# A nanobody against a bacterial TIR domain

The nanobody covers a largely helical surface of a TIR domain-containing protein from Gammaproteobacteria. Leucine and phenylalanine side chains lie there among lysines and glutamates, with loops alongside.

Target sequence: MWNNLFISYELKNSEQDRTKINKAIESLGNSTQLHDTCWYVNSPKNATEAAGLIGTFIEEDDILVVANTTTDSATWKNLEEKREIRVKQNWTR

Starting nanobody: QVQLQESGGGLVQAGGSLRLSCAASGSTVSEYINGWYRQAPGKQREFVAISFEDRTAYAGSVKGRFTISRDNAKNTVYLQMNSLEPEDTAVYYCNVGEEGRDYWGQGTQVTVSA

Predicted complex (target, then binder):
Amino acid sequence: MWNNLFISYELKNSEQDRTKINKAIESLGNSTQLHDTCWYVNSPKNATEAAGLIGTFIEEDDILVVANTTTDSATWKNLEEKREIRVKQNWTR
Amino acid sequence: QVQLQESGGGLVQAGGSLRLSCAASGSTVSEYINGWYRQAPGKQREFVAISFEDRTAYAGSVKGRFTISRDNAKNTVYLQMNSLEPEDTAVYYCNVGEEGRDYWGQGTQVTVSA
């Protein structure tokens, strides 16, 4: 099954090179960069797999969110706890 | 025409170890996302491990027990499975994603007895 993934990241360290993380995002499938840190990918990988791989390119204070519109699901790395709670509380379907 | 052949499965007692191999032809595993998936009876195929370049990621249920690796000279991907549990019983599949395409092996059975 191929997934429609939307991938957003924020790097707190301005010295961190984006080339490696962007190359890893491109490796997930058929990708389009929507803006500097946001991507669409049509991928045979789901959000958990994608976040697992892309997460190895971020540090503990960086943020990653992967939404899967094919399966109505999302996962994230390093999302602030109160924001995570609000997402979960409002998630319908 | 990418071909993937898994081997190394078998029957093992809980706490034991196995090493799976996936020999690839028609693709260079060092250039693409590669990984291992598994499917237990009556369940959907699930992610176990993936790698890309020098990075690896694992399903939470296997992290710390399983290690994906590769030998580029042999064009082969490995899965070292330690501290096996009965819940690890499944058919294990090798996977390579090449240029937006998704290739799978035929699978190798792993059975972990209590």

All structures and outcomes here are computed, so experiments could tell a different story. Numbering is sequential along each chain, not by an antibody scheme. Each trial makes one replacement in the parent, the best nanobody so far, and is compared with it.

## Trial 1

Problem: What does Asp102→Met in CDR3 do?

Solution: Predicted affinity decreases sharply. The parent's aspartate rests against target Pro44, whereas the variant has no reliable placement. Methionine is longer and uncharged, and either difference could matter.

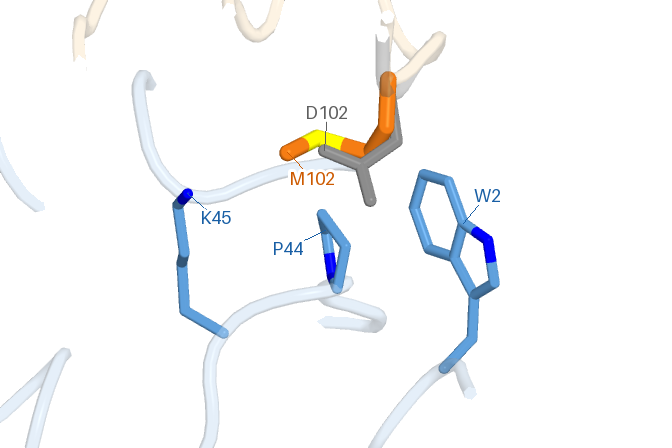
Asp102→Met laid onto the parent's pose near target Trp2, Pro44 and Lys45, with the old side chain gray, the new one orange and target residues blue. In every panel, a dashed line is a polar contact in that particular model; the text follows the consensus of the predictions, so the two can differ.

## Trial 2

Problem: How does the smaller Asp102→Ala fare?

Solution: It is strongly disfavored by the calculation. The contact with target Pro44 gives way to an uncertain complex, so excess bulk cannot explain both results at this position.

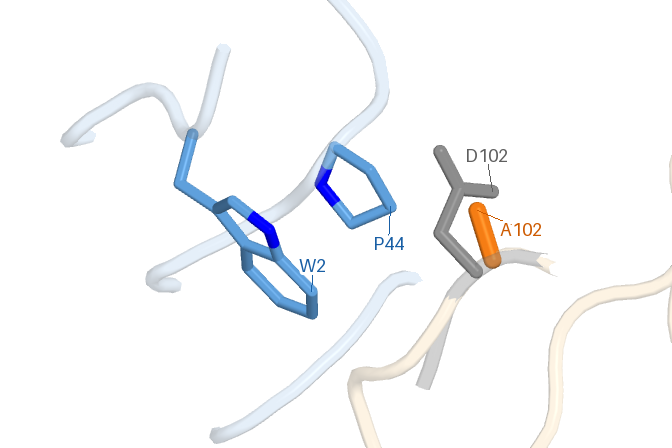
Asp102→Ala overlaid on the parent's pose, with target Trp2 and Pro44.

## Trial 3

Problem: What follows from Arg55→Tyr in CDR2?

Solution: Predicted binding is greatly reduced. Arginine hydrogen-bonds to the backbone of target Thr56 and lies against that residue and Phe57. The variant finds no dependable position, perhaps because a rigid ring cannot reproduce arginine's flexible reach.

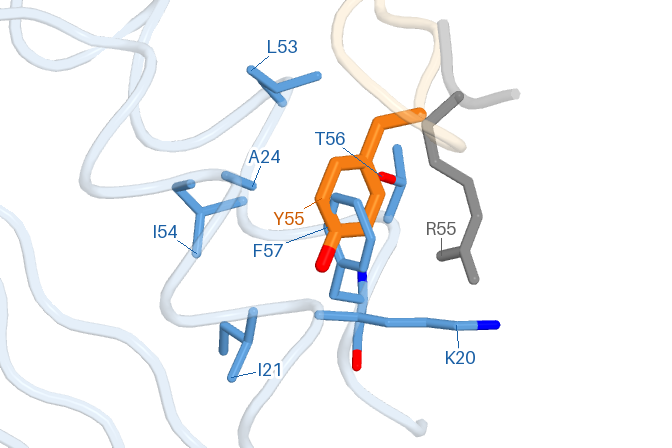
Arg55→Tyr overlaid on the parent's pose, near target Lys20, Thr56 and Phe57.

## Trial 4

Problem: What is the effect of Arg101→Val in CDR3?

Solution: The modelled interface deteriorates. Both side chains only graze target Trp2, and binder Asp102 even gains a salt bridge to target Lys45. These contacts do not explain the decline.

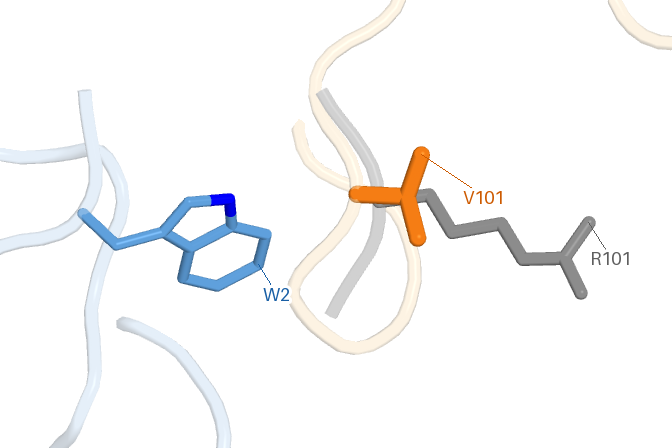
Arg101→Val beside target Trp2.

## Trial 5

Problem: How is Arg55→Ser received?

Solution: Predicted affinity falls steeply. No trustworthy arrangement emerges. Serine can form hydrogen bonds, but is probably too short to reach the backbone of target Thr56 or cover Phe57 as arginine does.

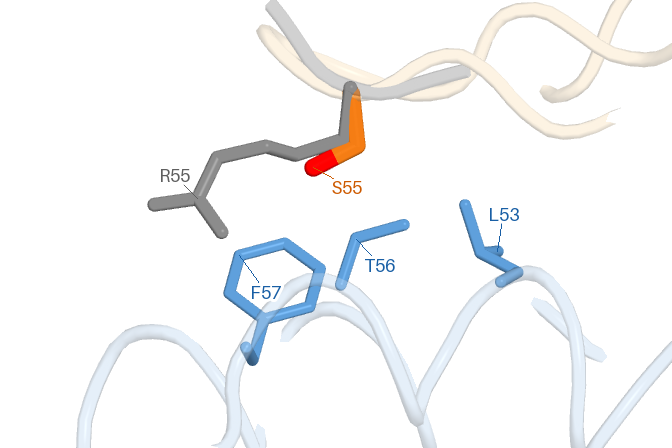
Arg55→Ser overlaid on the parent's pose, with target Leu53, Thr56 and Phe57.

## Trial 6

Problem: What happens with Arg101→Lys?

Solution: Predicted binding is essentially unchanged, and the parent stays. Lysine brushes target Trp2 just as arginine does. Taken with valine, this suggests that a long, positive side chain suits the position despite its faint contact.

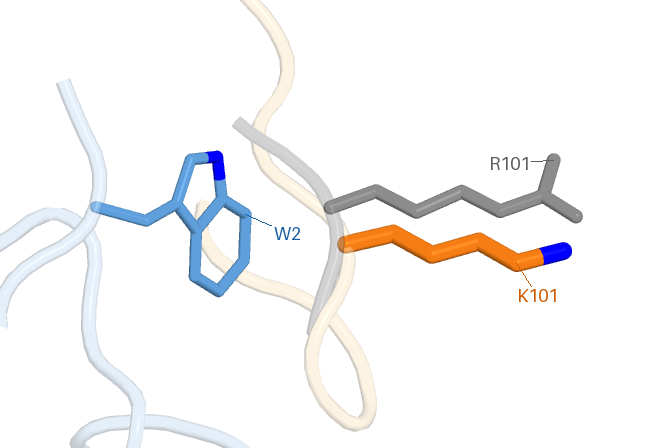
Arg101→Lys beside target Trp2.

## Trial 7

Problem: What comes of Ile33→Met in CDR1?

Solution: The modelled interface deteriorates badly. Isoleucine sits against target Lys45 and Leu53, while the variant's placement is uncertain. Methionine is also hydrophobic, so isoleucine's compact, branched shape may be what counts.

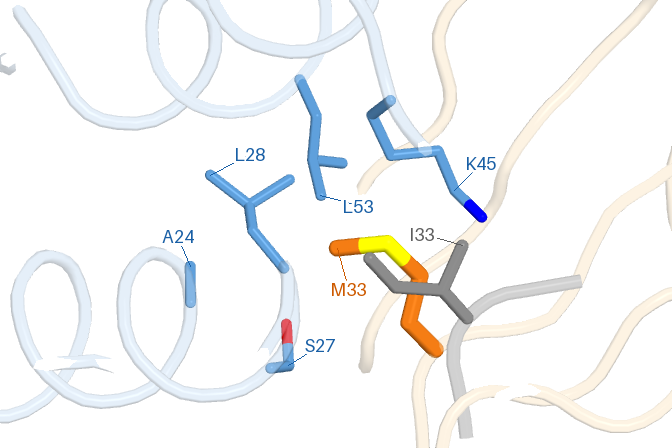
Ile33→Met among target Ser27, Leu28, Lys45 and Leu53.

## Trial 8

Problem: How does Phe52→Asn in CDR2 turn out?

Solution: The calculation heavily disfavors it. The phenyl ring spreads across target Lys23, Ala24, Ser27 and Leu53. A small polar amide probably cannot cover this helical surface, and the variant does not dock convincingly.

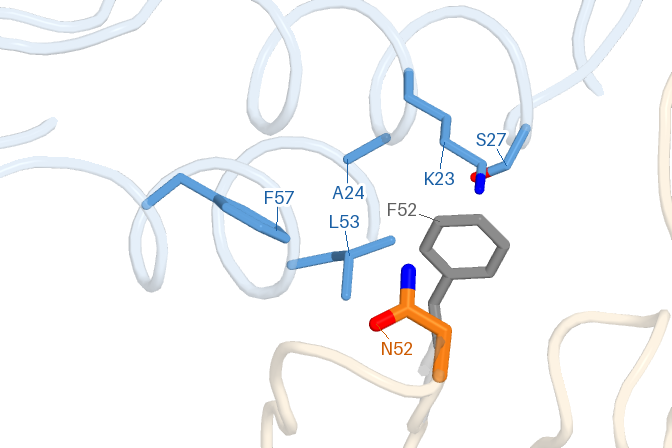
Phe52→Asn overlaid on the parent's pose, with target Lys23, Ala24, Ser27 and Leu53.

## Trial 9

Problem: What does Asn95→Gln in CDR3 change?

Solution: Predicted affinity drops by a wide margin. Asparagine hydrogen-bonds to target Lys45, but the glutamine variant cannot be placed reliably. Its extra methylene may carry the same amide out of position.

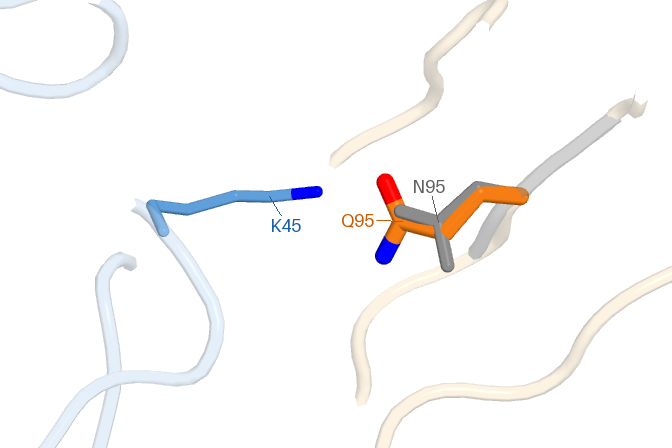
Asn95→Gln overlaid on the parent's pose, beside target Lys45.

## Trial 10

Problem: Where does Ile33→Thr lead?

Solution: Predicted binding is reduced. Threonine meets target Ser27 in place of Lys45 and Leu53, while binder Ile50 picks up contact with Lys45. Threonine keeps the branching but is smaller and more polar, suggesting that both shape and hydrophobic bulk matter.

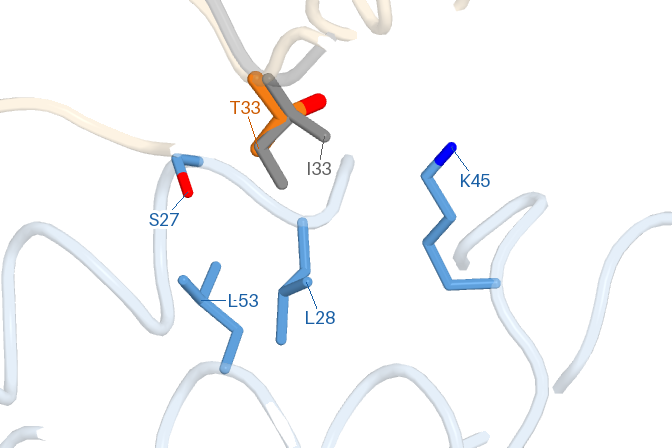
Ile33→Thr among target Ser27, Leu28, Lys45 and Leu53.

## Trial 11

Problem: What results from Asp102→Asn?

Solution: The modelled interface deteriorates severely. Asparagine nearly matches the shape of the aspartate that touches target Pro44, yet the complex becomes uncertain. This points to a role for the negative charge, possibly through nearby target Lys45.

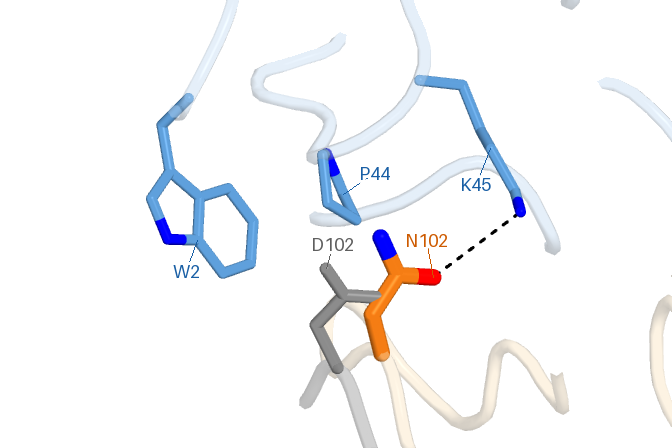
Asp102→Asn near target Trp2, Pro44 and Lys45.

## Trial 12

Problem: How does the design respond to Ala57→Gln in CDR2?

Solution: A large decrease in predicted affinity follows. Alanine lies against target Gly52, where the missing side chain lets the binder approach the helix closely. Glutamine probably crowds this spot, and no credible arrangement is found.

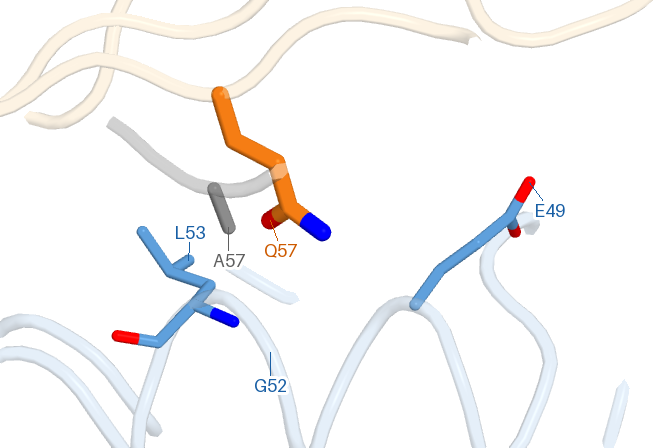
Ala57→Gln near target Glu49, Gly52 and Leu53.

## Trial 13

Problem: What does Gly100→Glu in CDR3 do?

Solution: Predicted binding is improved, and this variant becomes the parent. Glutamate, like glycine, only skims target Trp2 and Asn30, but neighboring binder Glu99 gains contact with target Gly29. The benefit may be indirect, since replacing a flexible glycine can steady a loop.

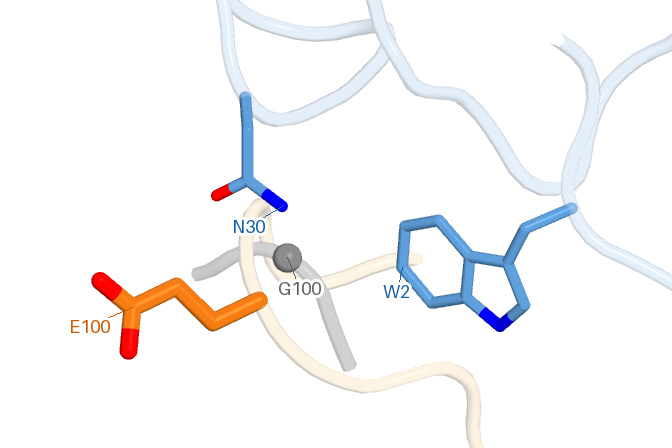
Gly100→Glu near target Trp2 and Asn30.

## Trial 14

Problem: How does Arg55→Tyr fare in the new parent?

Solution: It is again strongly disfavored by the calculation, with no reliable placement. Arginine now lies near the like-charged target Lys20, but retains its backbone hydrogen bond to Thr56 and its contacts with Thr56 and Phe57. These apparently outweigh any repulsion.

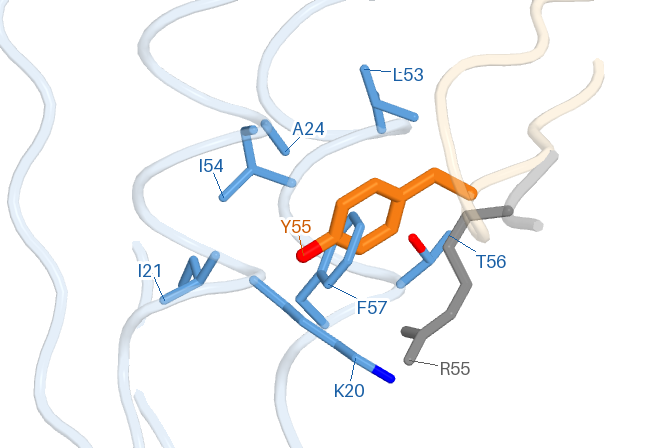
Arg55→Tyr overlaid on the parent's pose, near target Lys20, Thr56 and Phe57.

## Trial 15

Problem: What is the effect of Asp102→Thr?

Solution: Predicted binding is much reduced. The parent's aspartate still meets target Pro44, whereas the variant's position is unresolved. A neutral hydroxyl seems a poor substitute for the carboxylate.

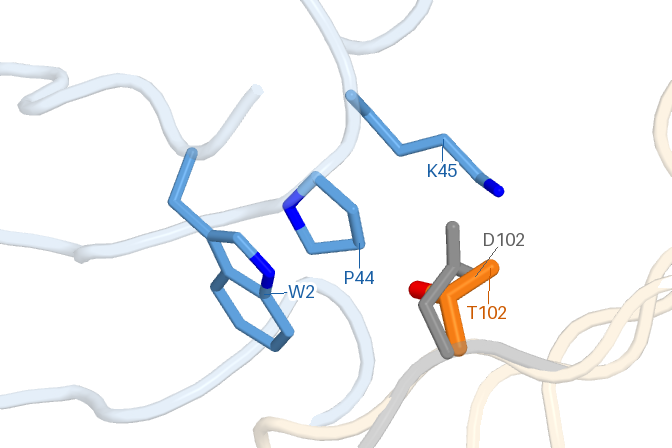
Asp102→Thr overlaid on the parent's pose, with target Trp2, Pro44 and Lys45.

## Trial 16

Problem: What follows from Glu99→Arg in CDR3?

Solution: Predicted affinity increases, and Arg99 joins Glu100 in the parent. The side chain keeps its contact with target Gly29 and trades Ser27 for Glu26. A positive residue plausibly suits this acidic neighbor better, although no salt bridge is modelled.

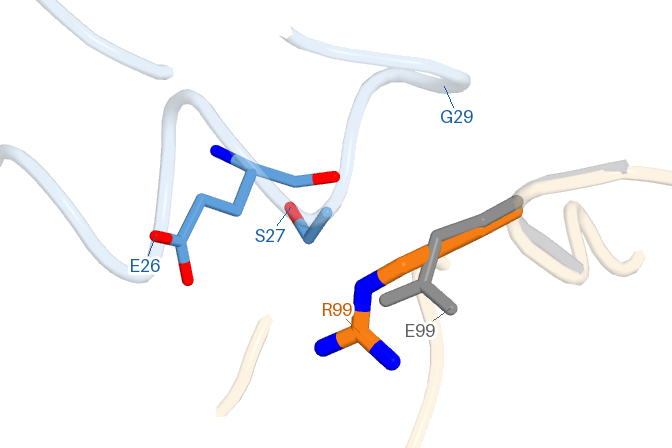
Glu99→Arg near target Glu26, Ser27 and Gly29.

## Trial 17

Problem: What comes of Gly97→Leu in CDR3?

Solution: The modelled interface improves, and Leu97 is carried forward. Glycine hardly reaches target Ser27, whereas leucine nestles against Leu28, Pro44 and Lys45. Filling this space with a nonpolar side chain probably more than repays binder Arg99's lost contact with target Gly29.

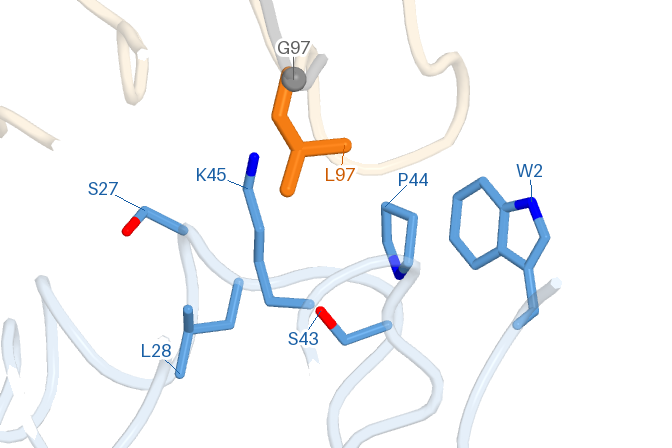
Gly97→Leu among target Ser27, Leu28, Pro44 and Lys45.

## Trial 18

Problem: How does Asp102→Val turn out?

Solution: Predicted affinity decreases, so aspartate stays. Valine preserves the contact with target Pro44, again suggesting that aspartate offers more than packing. The loss is milder than with earlier replacements here, but the parent also differs, so valine need not be the reason.

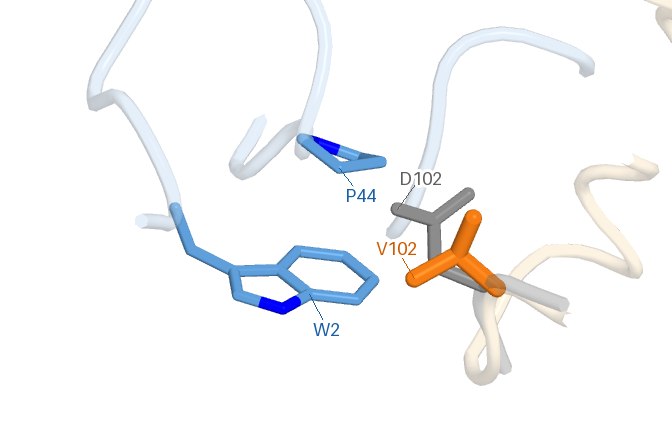
Asp102→Val near target Trp2 and Pro44.

## The resulting design

The best design combines Gly97→Leu, Glu99→Arg and Gly100→Glu, all in CDR3. Its predicted binding is greatly improved over the start, and its interface is modelled with confidence.

Final nanobody: QVQLQESGGGLVQAGGSLRLSCAASGSTVSEYINGWYRQAPGKQREFVAISFEDRTAYAGSVKGRFTISRDNAKNTVYLQMNSLEPEDTAVYYCNVLERERDYWGQGTQVTVSA

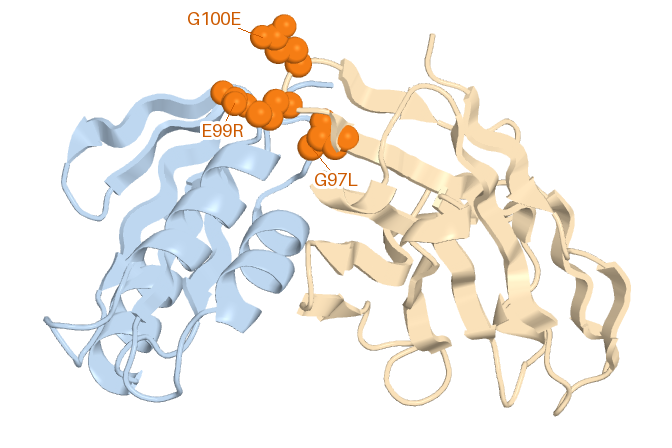
The whole final complex, with the target pale blue, the binder pale orange and side chains that differ from the start as orange spheres.

## What this target wants

The predictions favor a hydrophobic center: binder Ile33, Ile50 and aromatic Phe52 around target Leu53, with binder Leu97 against target Leu28, Pro44 and Lys45. Binder Ala57 seems to need its small size opposite target Gly52.

Among polar contacts, they favor binder Asn95 bonding to target Lys45 and the long Arg55 reaching the backbone of target Thr56. Binder Tyr37 also hydrogen-bonds to target Lys45 and Glu49, binder Phe47 touches that glutamate, and binder Glu53 forms a salt bridge with target Lys23. These three positions and Ile50 are untested.

Elsewhere in CDR3, the calculation prefers arginine at 99 near target Glu26, glutamate over glycine at 100, a long positive side chain at 101 and aspartate at 102. It argues against neutralizing Asp102, enlarging Ala57 or Asn95, making Phe52 small and polar, or exchanging Ile33 or Arg55. The predicted gains all come from CDR3 positions with little or modest contact to begin with.